The binder covers a patch of ribose 5-phosphate isomerase B made of one helix, the adjoining strands and nearby loops. The surface has a hydrophobic middle, with charged and polar residues around its rim.

Target sequence: MKISIASDHAGYKYKQIIIKYLIEKGFVIIDHGTFSSDSVDYPDFIKLAAKDVSEHTSDLGIGVCGSGIGVSIVANKFKDVRAALVVDEEMAELSRRHNNANFLALGERLLNEKNIYKILDIWLNTEFEGGRHERRVKKIED

Starting binder sequence: SKERLEEMERLAQEAIDYLVENIDGMSDKELDEIADAISEELKGYDFFETVNALSKGFKNMNKKQMEKYEKVIKKVHLELLKAQ

Here is the predicted structure of the unmutated complex.
Amino acid sequence: MKISIASDHAGYKYKQIIIKYLIEKGFVIIDHGTFSSDSVDYPDFIKLAAKDVSEHTSDLGIGVCGSGIGVSIVANKFKDVRAALVVDEEMAELSRRHNNANFLALGERLLNEKNIYKILDIWLNTEFEGGRHERRVKKIED
Amino acid sequence: SKERLEEMERLAQEAIDYLVENIDGMSDKELDEIADAISEELKGYDFFETVNALSKGFKNMNKKQMEKYEKVIKKVHLELLKAQ
Repeated sequence: MKISIASDHAGYKYKQIIIKYLIEKGFVIIDHGTFSSDSVDYPDFIKLAAKDVSEHTSDLGIGVCGSGIGVSIVANKFKDVRAALVVDEEMAELSRRHNNANFLALGERLLNEKNIYKILDIWLNTEFEGGRHERRVKKIED
Repeated sequence: SKERLEEMERLAQEAIDYLVENIDGMSDKELDEIADAISEELKGYDFFETVNALSKGFKNMNKKQMEKYEKVIKKVHLELLKAQ
């Protein structure tokens, strides 16, 4: 499973933590940057990860910025991307189970390292329920 | 250093170029062997920079090649992480 990941400078630290954790779990990571803590504009990087998911060259995407709000806004501009801003375990579960989210938007200022591992584990291991939720999700793009 | 980054990037690109030319004909055993060779060559460089450099390989591959490259990269990433 391939995961495209991006951040701005405000999410850089957690992006590196996430990459290491997911590689240890056996995921293949495509890191689009940013590549340092130097100030950058988040759309320049989030768009790259969102494009991979939109074009189905990656299965999932993850974006990390200060609050994560701008990540979800940018990523949701892309066709077939369903970005969910997630701040806790319940949102991680429901975004997958009910909304078939394929892009995880995270805010470094809203989370701590302990929460990120729990969120990642739940988000990556929760399957889409289908049924009535599939009908509703299909209406997003129609 | 900048010199080591450029050296690593060159080695990674050479591996990618080789795989673009040859990966279609590789068996699972050959994919495993090339992953070991790439890992040995790239250990000792910065882990995150190596992950970034190798991810560029997907841009030059068709879907079938990408599936095989994913197997190679999965093993390379794990081996490089263990070598930290």

Every structure and binding outcome here is a prediction from modeled complexes, not a measurement.

The binder's third helix lays F47, F48 and V51 against the target helix, N52 against target F35, and S55 and F58 against the strands. Its fourth helix contributes E70, I73, K74, H77 and L81, running from the target's N-terminus to target K20 and E24.

## Trial 1: E70Y, K74R

With E70Y and K74R, predicted affinity drops sharply. Tyrosine keeps the hydrogen bond to the backbone of target M1 but cannot reproduce glutamate's salt bridge with target K2. Arginine gains a hydrogen bond to the target G26 backbone while leaving V28, an exchange that apparently does not compensate.

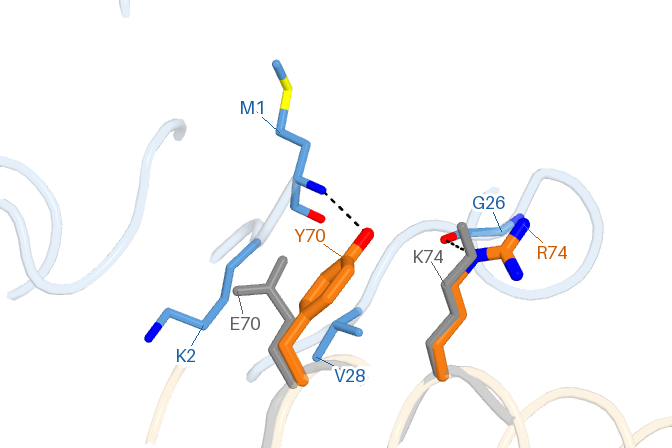
E70Y and K74R near target M1, K2, G26 and V28, with old side chains gray, new ones orange and target residues blue. The close-ups each come from a single predicted structure, whose polar contacts are dashed; only those that persist from model to model count as bonds in the text.

## Trial 2: N52D, E70D

Should the binder carry N52D and E70D, its affinity is expected to fall. Binder D52 still touches target F35. The shorter acid at 70 keeps the K2 salt bridge but misses target M1 and V28, and binder I73 also leaves V28. Charge alone seems insufficient at 70.

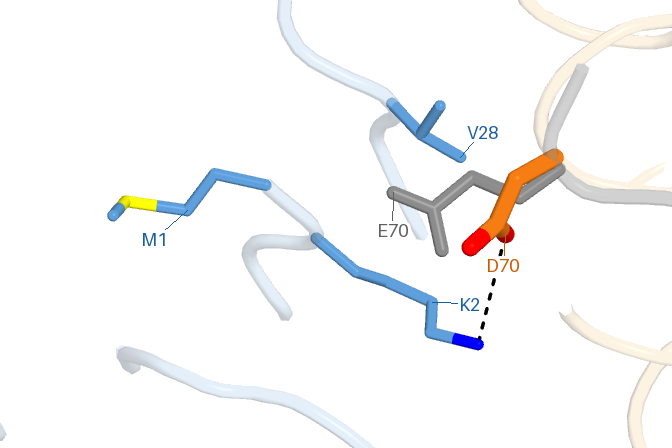
E70D beside target M1, K2 and V28.

## Trial 3: S55M, F58Y, E70I

The binder bearing S55M, F58Y and E70I is predicted to bind far less tightly than the best design so far. It finds no reliable pose, so new contacts cannot be read. All the original residues sit over the target's strands, where added bulk and lost polarity at 70 could both interfere.

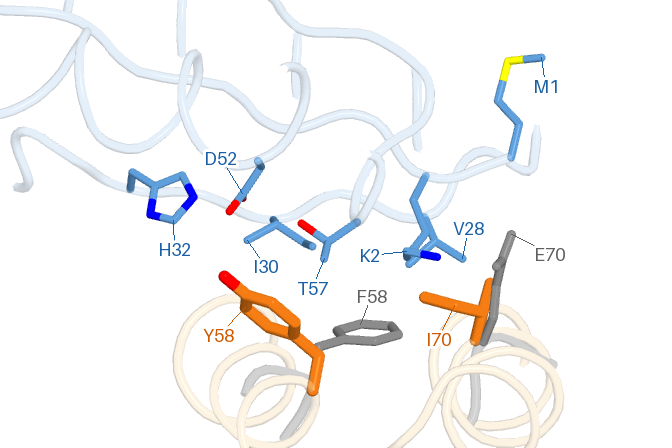
F58Y and E70I, overlaid on the earlier pose, near target K2, V28 and I30.

## Trial 4: E70Y, L81P

In silico, affinity declines steeply with E70Y and L81P, and the binder's placement is uncertain. Proline replaces a leucine resting on target K20 and E24 and may disrupt the helix end, while tyrosine again removes the charge facing K2.

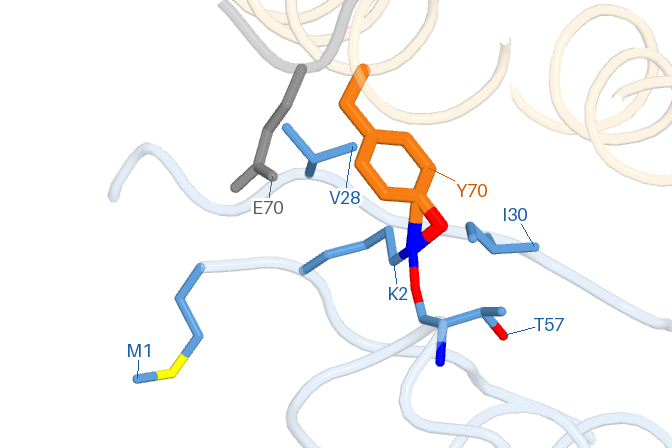
E70Y near target M1, K2 and V28.

## Trial 5: F58L, E70L

With F58L and E70L, predicted affinity falls a long way, and no dependable complex emerges. Both original side chains touch target K2 and V28. Leucines offer neither the broad ring nor the hydrogen-bonding acid, which may leave this end unanchored.

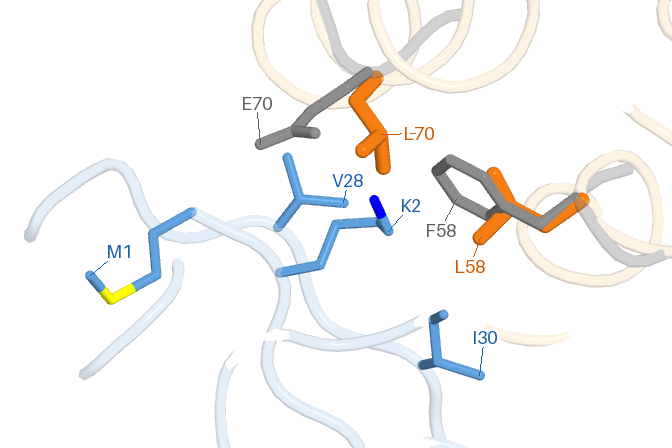
F58L and E70L, overlaid on the earlier pose, near target M1, K2, V28 and I30.

## Trial 6: V51M, H77Q

Should the binder carry V51M and H77Q, its affinity is expected to rise greatly. Position 51 trades target I23 for I19. Glutamine keeps histidine's contact with I23 and adds a hydrogen bond to the target I29 backbone, plausibly satisfying an exposed strand edge. The gain comes although E70 loses its K2 salt bridge. Both mutations carry forward.

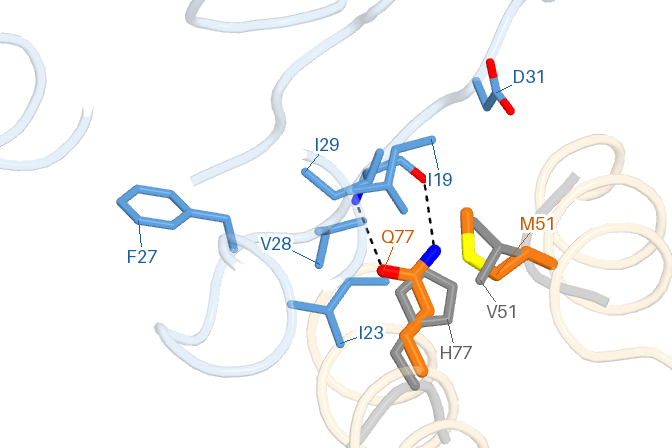
V51M and H77Q near target I19, I23 and I29.

## Trial 7: F47W, L81K

The binder bearing F47W and L81K is predicted to bind much less tightly. Tryptophan extends from target I23 to E24, but lysine only grazes E24, where leucine covered K20, I23 and E24. The binder shifts, losing contacts with target Q16 and I19 while regaining the K2 salt bridge. Leucine's nonpolar surface may matter more here than a charge opposite E24.

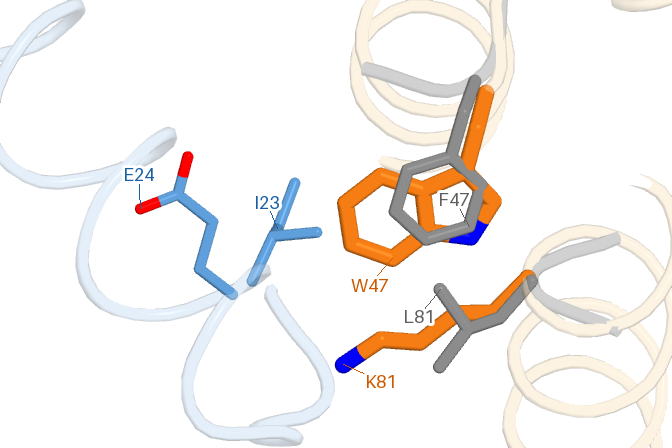
F47W and L81K by target I23 and E24, with the old binder overlaid on the new pose.

## Trial 8: M51L, F58Y

In silico, affinity declines with M51L and F58Y. Leucine moves from target I19 to I23. Tyrosine keeps target I30 but loses K2 and V28, and E70's hydrogen bond to M1 disappears. The added hydroxyl may keep the ring from settling across the strands.

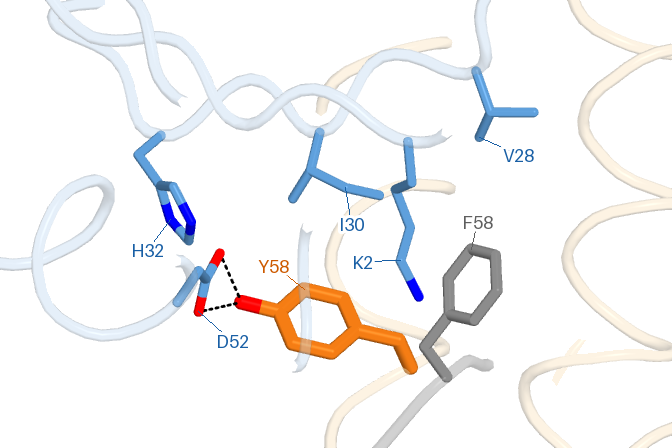
F58Y near target K2, V28 and I30.

## Trial 9: F48W, F58L

With F48W and F58L, predicted affinity decreases greatly. Tryptophan touches the same target Q16, I19 and K20 as phenylalanine, whereas leucine merely brushes I30, probably too small to span the strands. Binder M51 loses I19, and E70 loses its bond to M1.

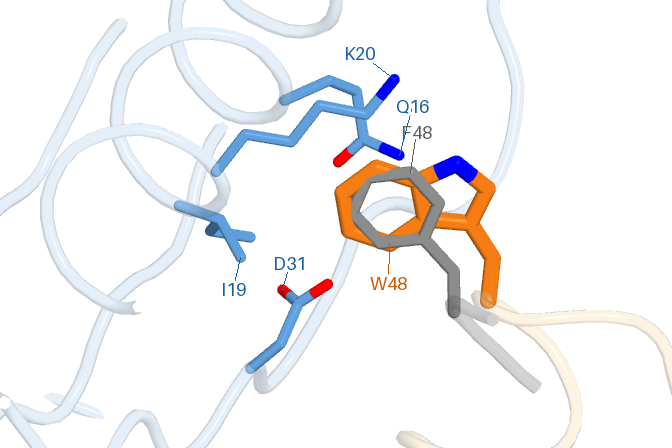
F48W beside target Q16, I19 and K20.

## Trial 10: N52V, Q77E

Should the binder carry N52V and Q77E, its affinity is expected to plunge, and its pose is unresolved. Unlike glutamine, glutamate cannot donate a hydrogen bond to the target I29 backbone, and it brings charge beside I23. Valine, which forms helices poorly, may add to the cost near target F35.

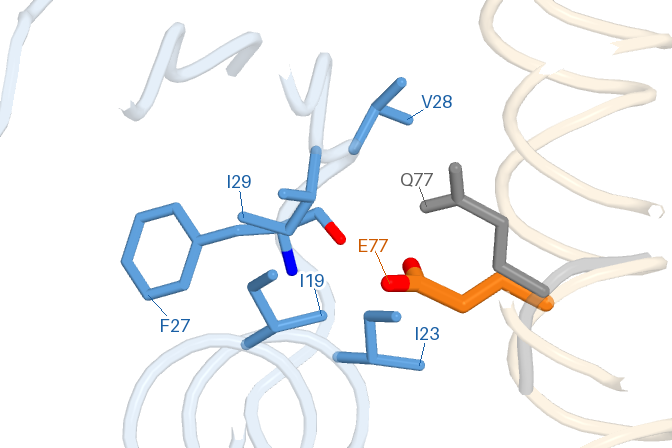
Q77E, overlaid on the earlier pose, near target I23 and I29.

## Trial 11: E70D, K74Y

The binder bearing E70D and K74Y is modeled as binding far less tightly. Aspartate forms a salt bridge with target K2 but gives up M1 and V28. Tyrosine keeps only target G26, leaving V28 as well. Binder L78 gains I23, apparently too little to offset the exposed strand.

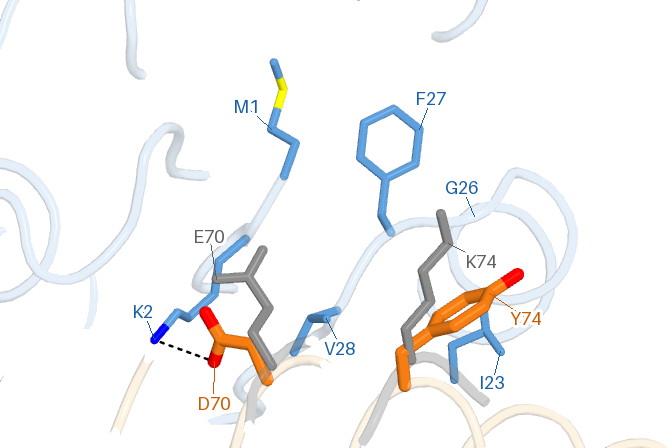
E70D and K74Y near target M1, K2, G26 and V28.

## Trial 12: Q77F, L78Y

In silico, affinity declines sharply with Q77F and L78Y, and no trustworthy pose results. Phenylalanine cannot hydrogen-bond to target I29. Binder L78 only skims target I23 and E24, and neighboring rings here may crowd the interface.

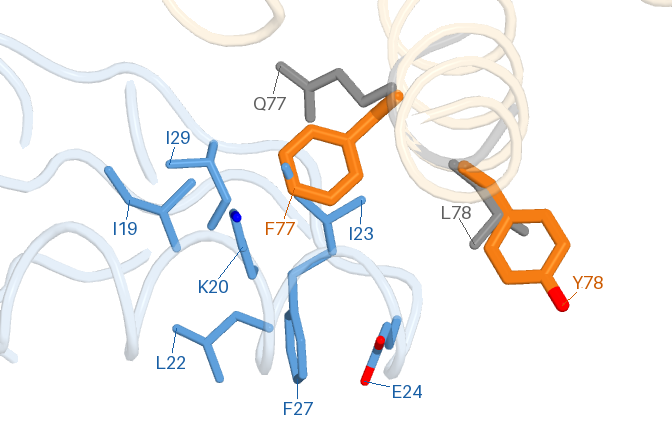
Q77F and L78Y, overlaid on the earlier pose, near target I23, E24 and I29.

## Trial 13: F58L, L78W

With F58L and L78W, predicted affinity falls heavily. Leucine holds target I30 but not K2 or V28, and tryptophan is as peripheral as the leucine it replaces. Binder F47, M51 and E70 lose their holds on I23, I19 and M1, respectively, which new contacts with F35 and K2 seem unable to repay.

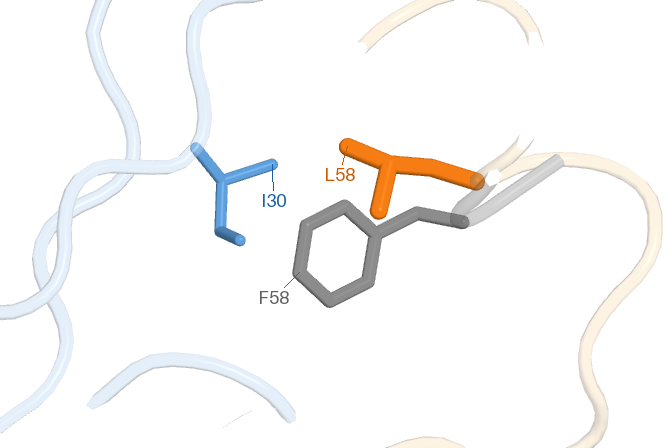
F58L by target I30, with the old binder overlaid on the new pose.

## Trial 14: M51V, N52F

Should the binder carry M51V and N52F, its affinity is expected to rise. Valine returns to target I23, and phenylalanine covers target D31 as well as F35, plausibly burying more of the loop than asparagine does. Binder S55 gains a hydrogen bond to the D31 backbone, M66 reaches target T57, and E70 leans on K2. Both mutations carry forward, so the earlier methionine at 51 appears dispensable.

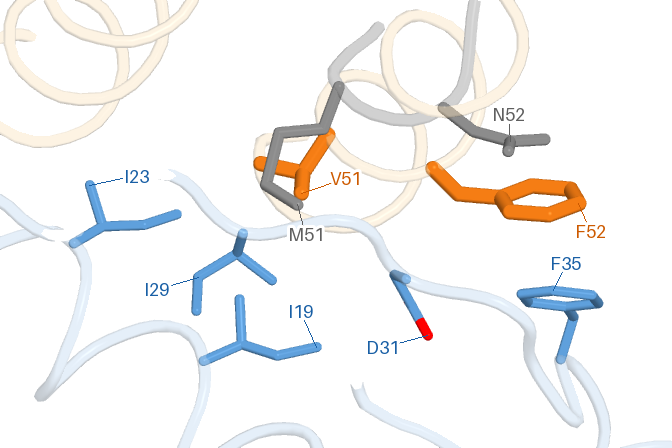
M51V and N52F near target I19, I23, D31 and F35.

## Trial 15: F48D, E49S, I73M

The binder bearing F48D, E49S and I73M is predicted to bind more tightly than the best design so far. Aspartate gives up target I19 but hydrogen-bonds to Q16, forms a salt bridge with K20 and touches F35, suggesting that this polar rim suits an acid. Serine adds contact with F35, while methionine loosens on V28. All three carry forward, their separate effects unknown.

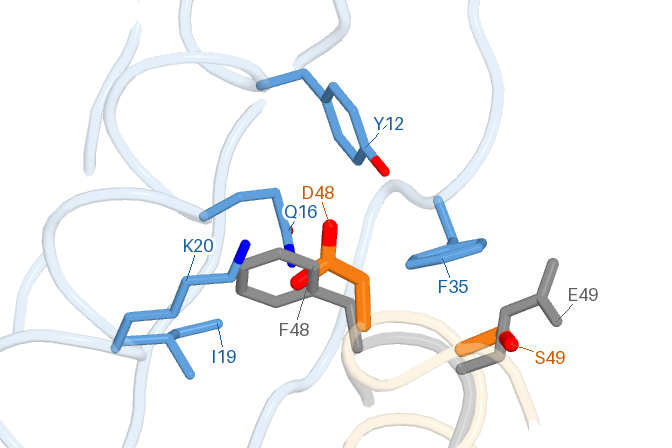
F48D and E49S near target Q16, K20 and F35.

## Trial 16: D48G, E70L, L81M

In silico, affinity declines greatly with D48G, E70L and L81M. Glycine loses the polar bonds to target Q16 and K20, leucine loses those to M1 and K2, and methionine leaves K20. Binder F58 also slips off K2 and V28. Both ends of the interface seem to loosen together.

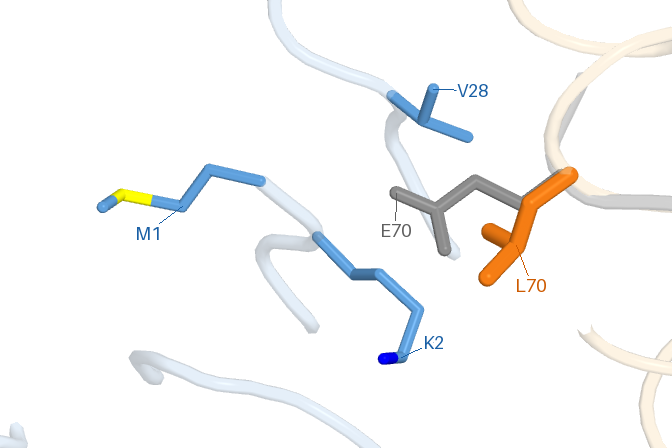
E70L beside target M1, K2 and V28.

## Trial 17: F52T, K59R

With F52T and K59R, affinity will probably decrease, according to the model. Threonine hydrogen-bonds to target D31 but uncovers H32 and G33, which the arginine scarcely offsets by brushing H32. Binder D48 and S49 lose F35. Even with a new bond from S55 to the I29 backbone, broad coverage of the loop appears preferable.

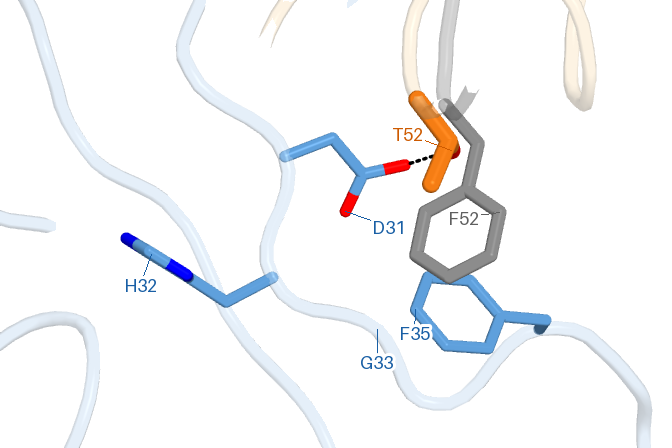
F52T by target D31, H32, G33 and F35.

## Trial 18: F52A, Q77Y

Should the binder carry F52A and Q77Y, its affinity is expected to fall steeply. Alanine retains only target F35. Tyrosine preserves the I29 backbone hydrogen bond but no longer lies against that residue. Binder D48 loses its K20 salt bridge and, with S49, leaves F35, so preserving the backbone bond seems not to be enough.

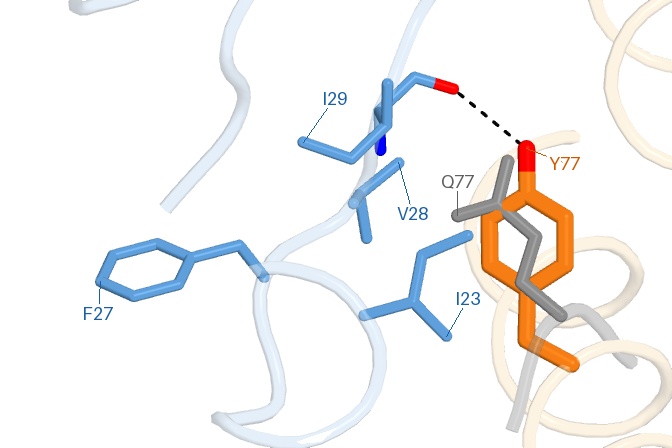
Q77Y near target I23 and I29.

## Trial 19: D48V, E70D

The binder bearing D48V and E70D is predicted to bind far less tightly. Valine touches target Q16 but cannot make polar bonds to it or to K20. Aspartate at 70 again pairs with K2 while falling short of M1 and V28.

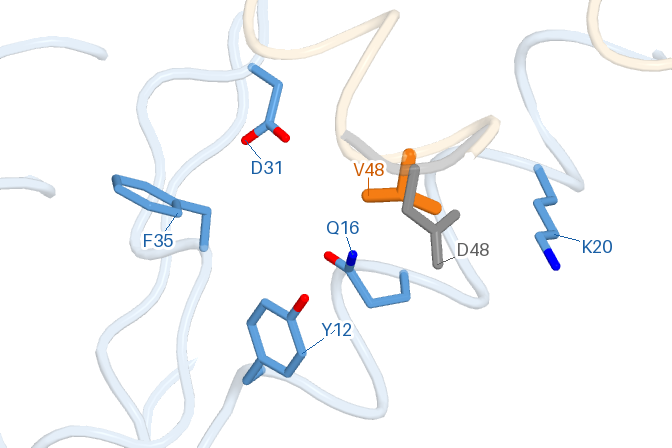
D48V near target Q16, K20 and F35.

## What the target wants

The best design overall comes from trial 15. It differs from the start by F48D, E49S, N52F, I73M and H77Q, and has a confidently modeled interface and much higher predicted affinity.

Final binder sequence: SKERLEEMERLAQEAIDYLVENIDGMSDKELDEIADAISEELKGYDFDSTVFALSKGFKNMNKKQMEKYEKVMKKVQLELLKAQ

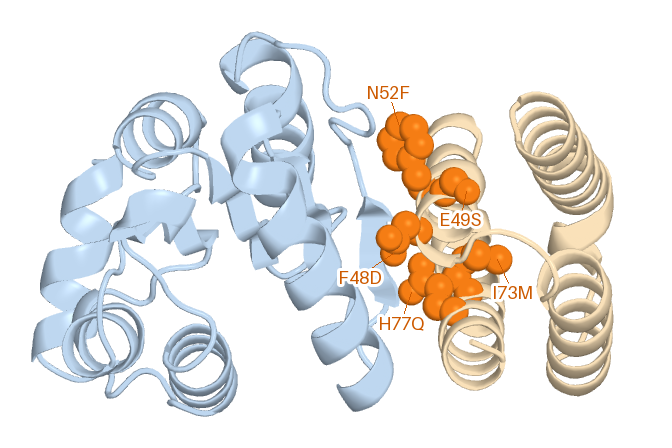
The final complex, with the target pale blue, the binder pale orange and side chains that differ from the start as orange spheres.

Because mutations always come in groups, preferences at single positions are inferences. The predictions favor nonpolar F47, V51 and L81 around target I23, phenylalanine at 58 across K2, V28 and I30, and another phenylalanine at 52 over the D31 to F35 stretch. Small serines at 49 and 55 fit alongside, and K74 helps cover V28.

Polar side chains appear to need both the right chemistry and the right reach: glutamine at 77 for the I29 backbone, aspartate at 48 for Q16 and K20, and glutamate at 70 for M1, K2 and V28. The predictions argue against shortening or neutralizing E70, putting leucine or tyrosine at 58, shrinking F52, placing an acid or aromatic bulk at 77, or replacing L81 with proline or lysine.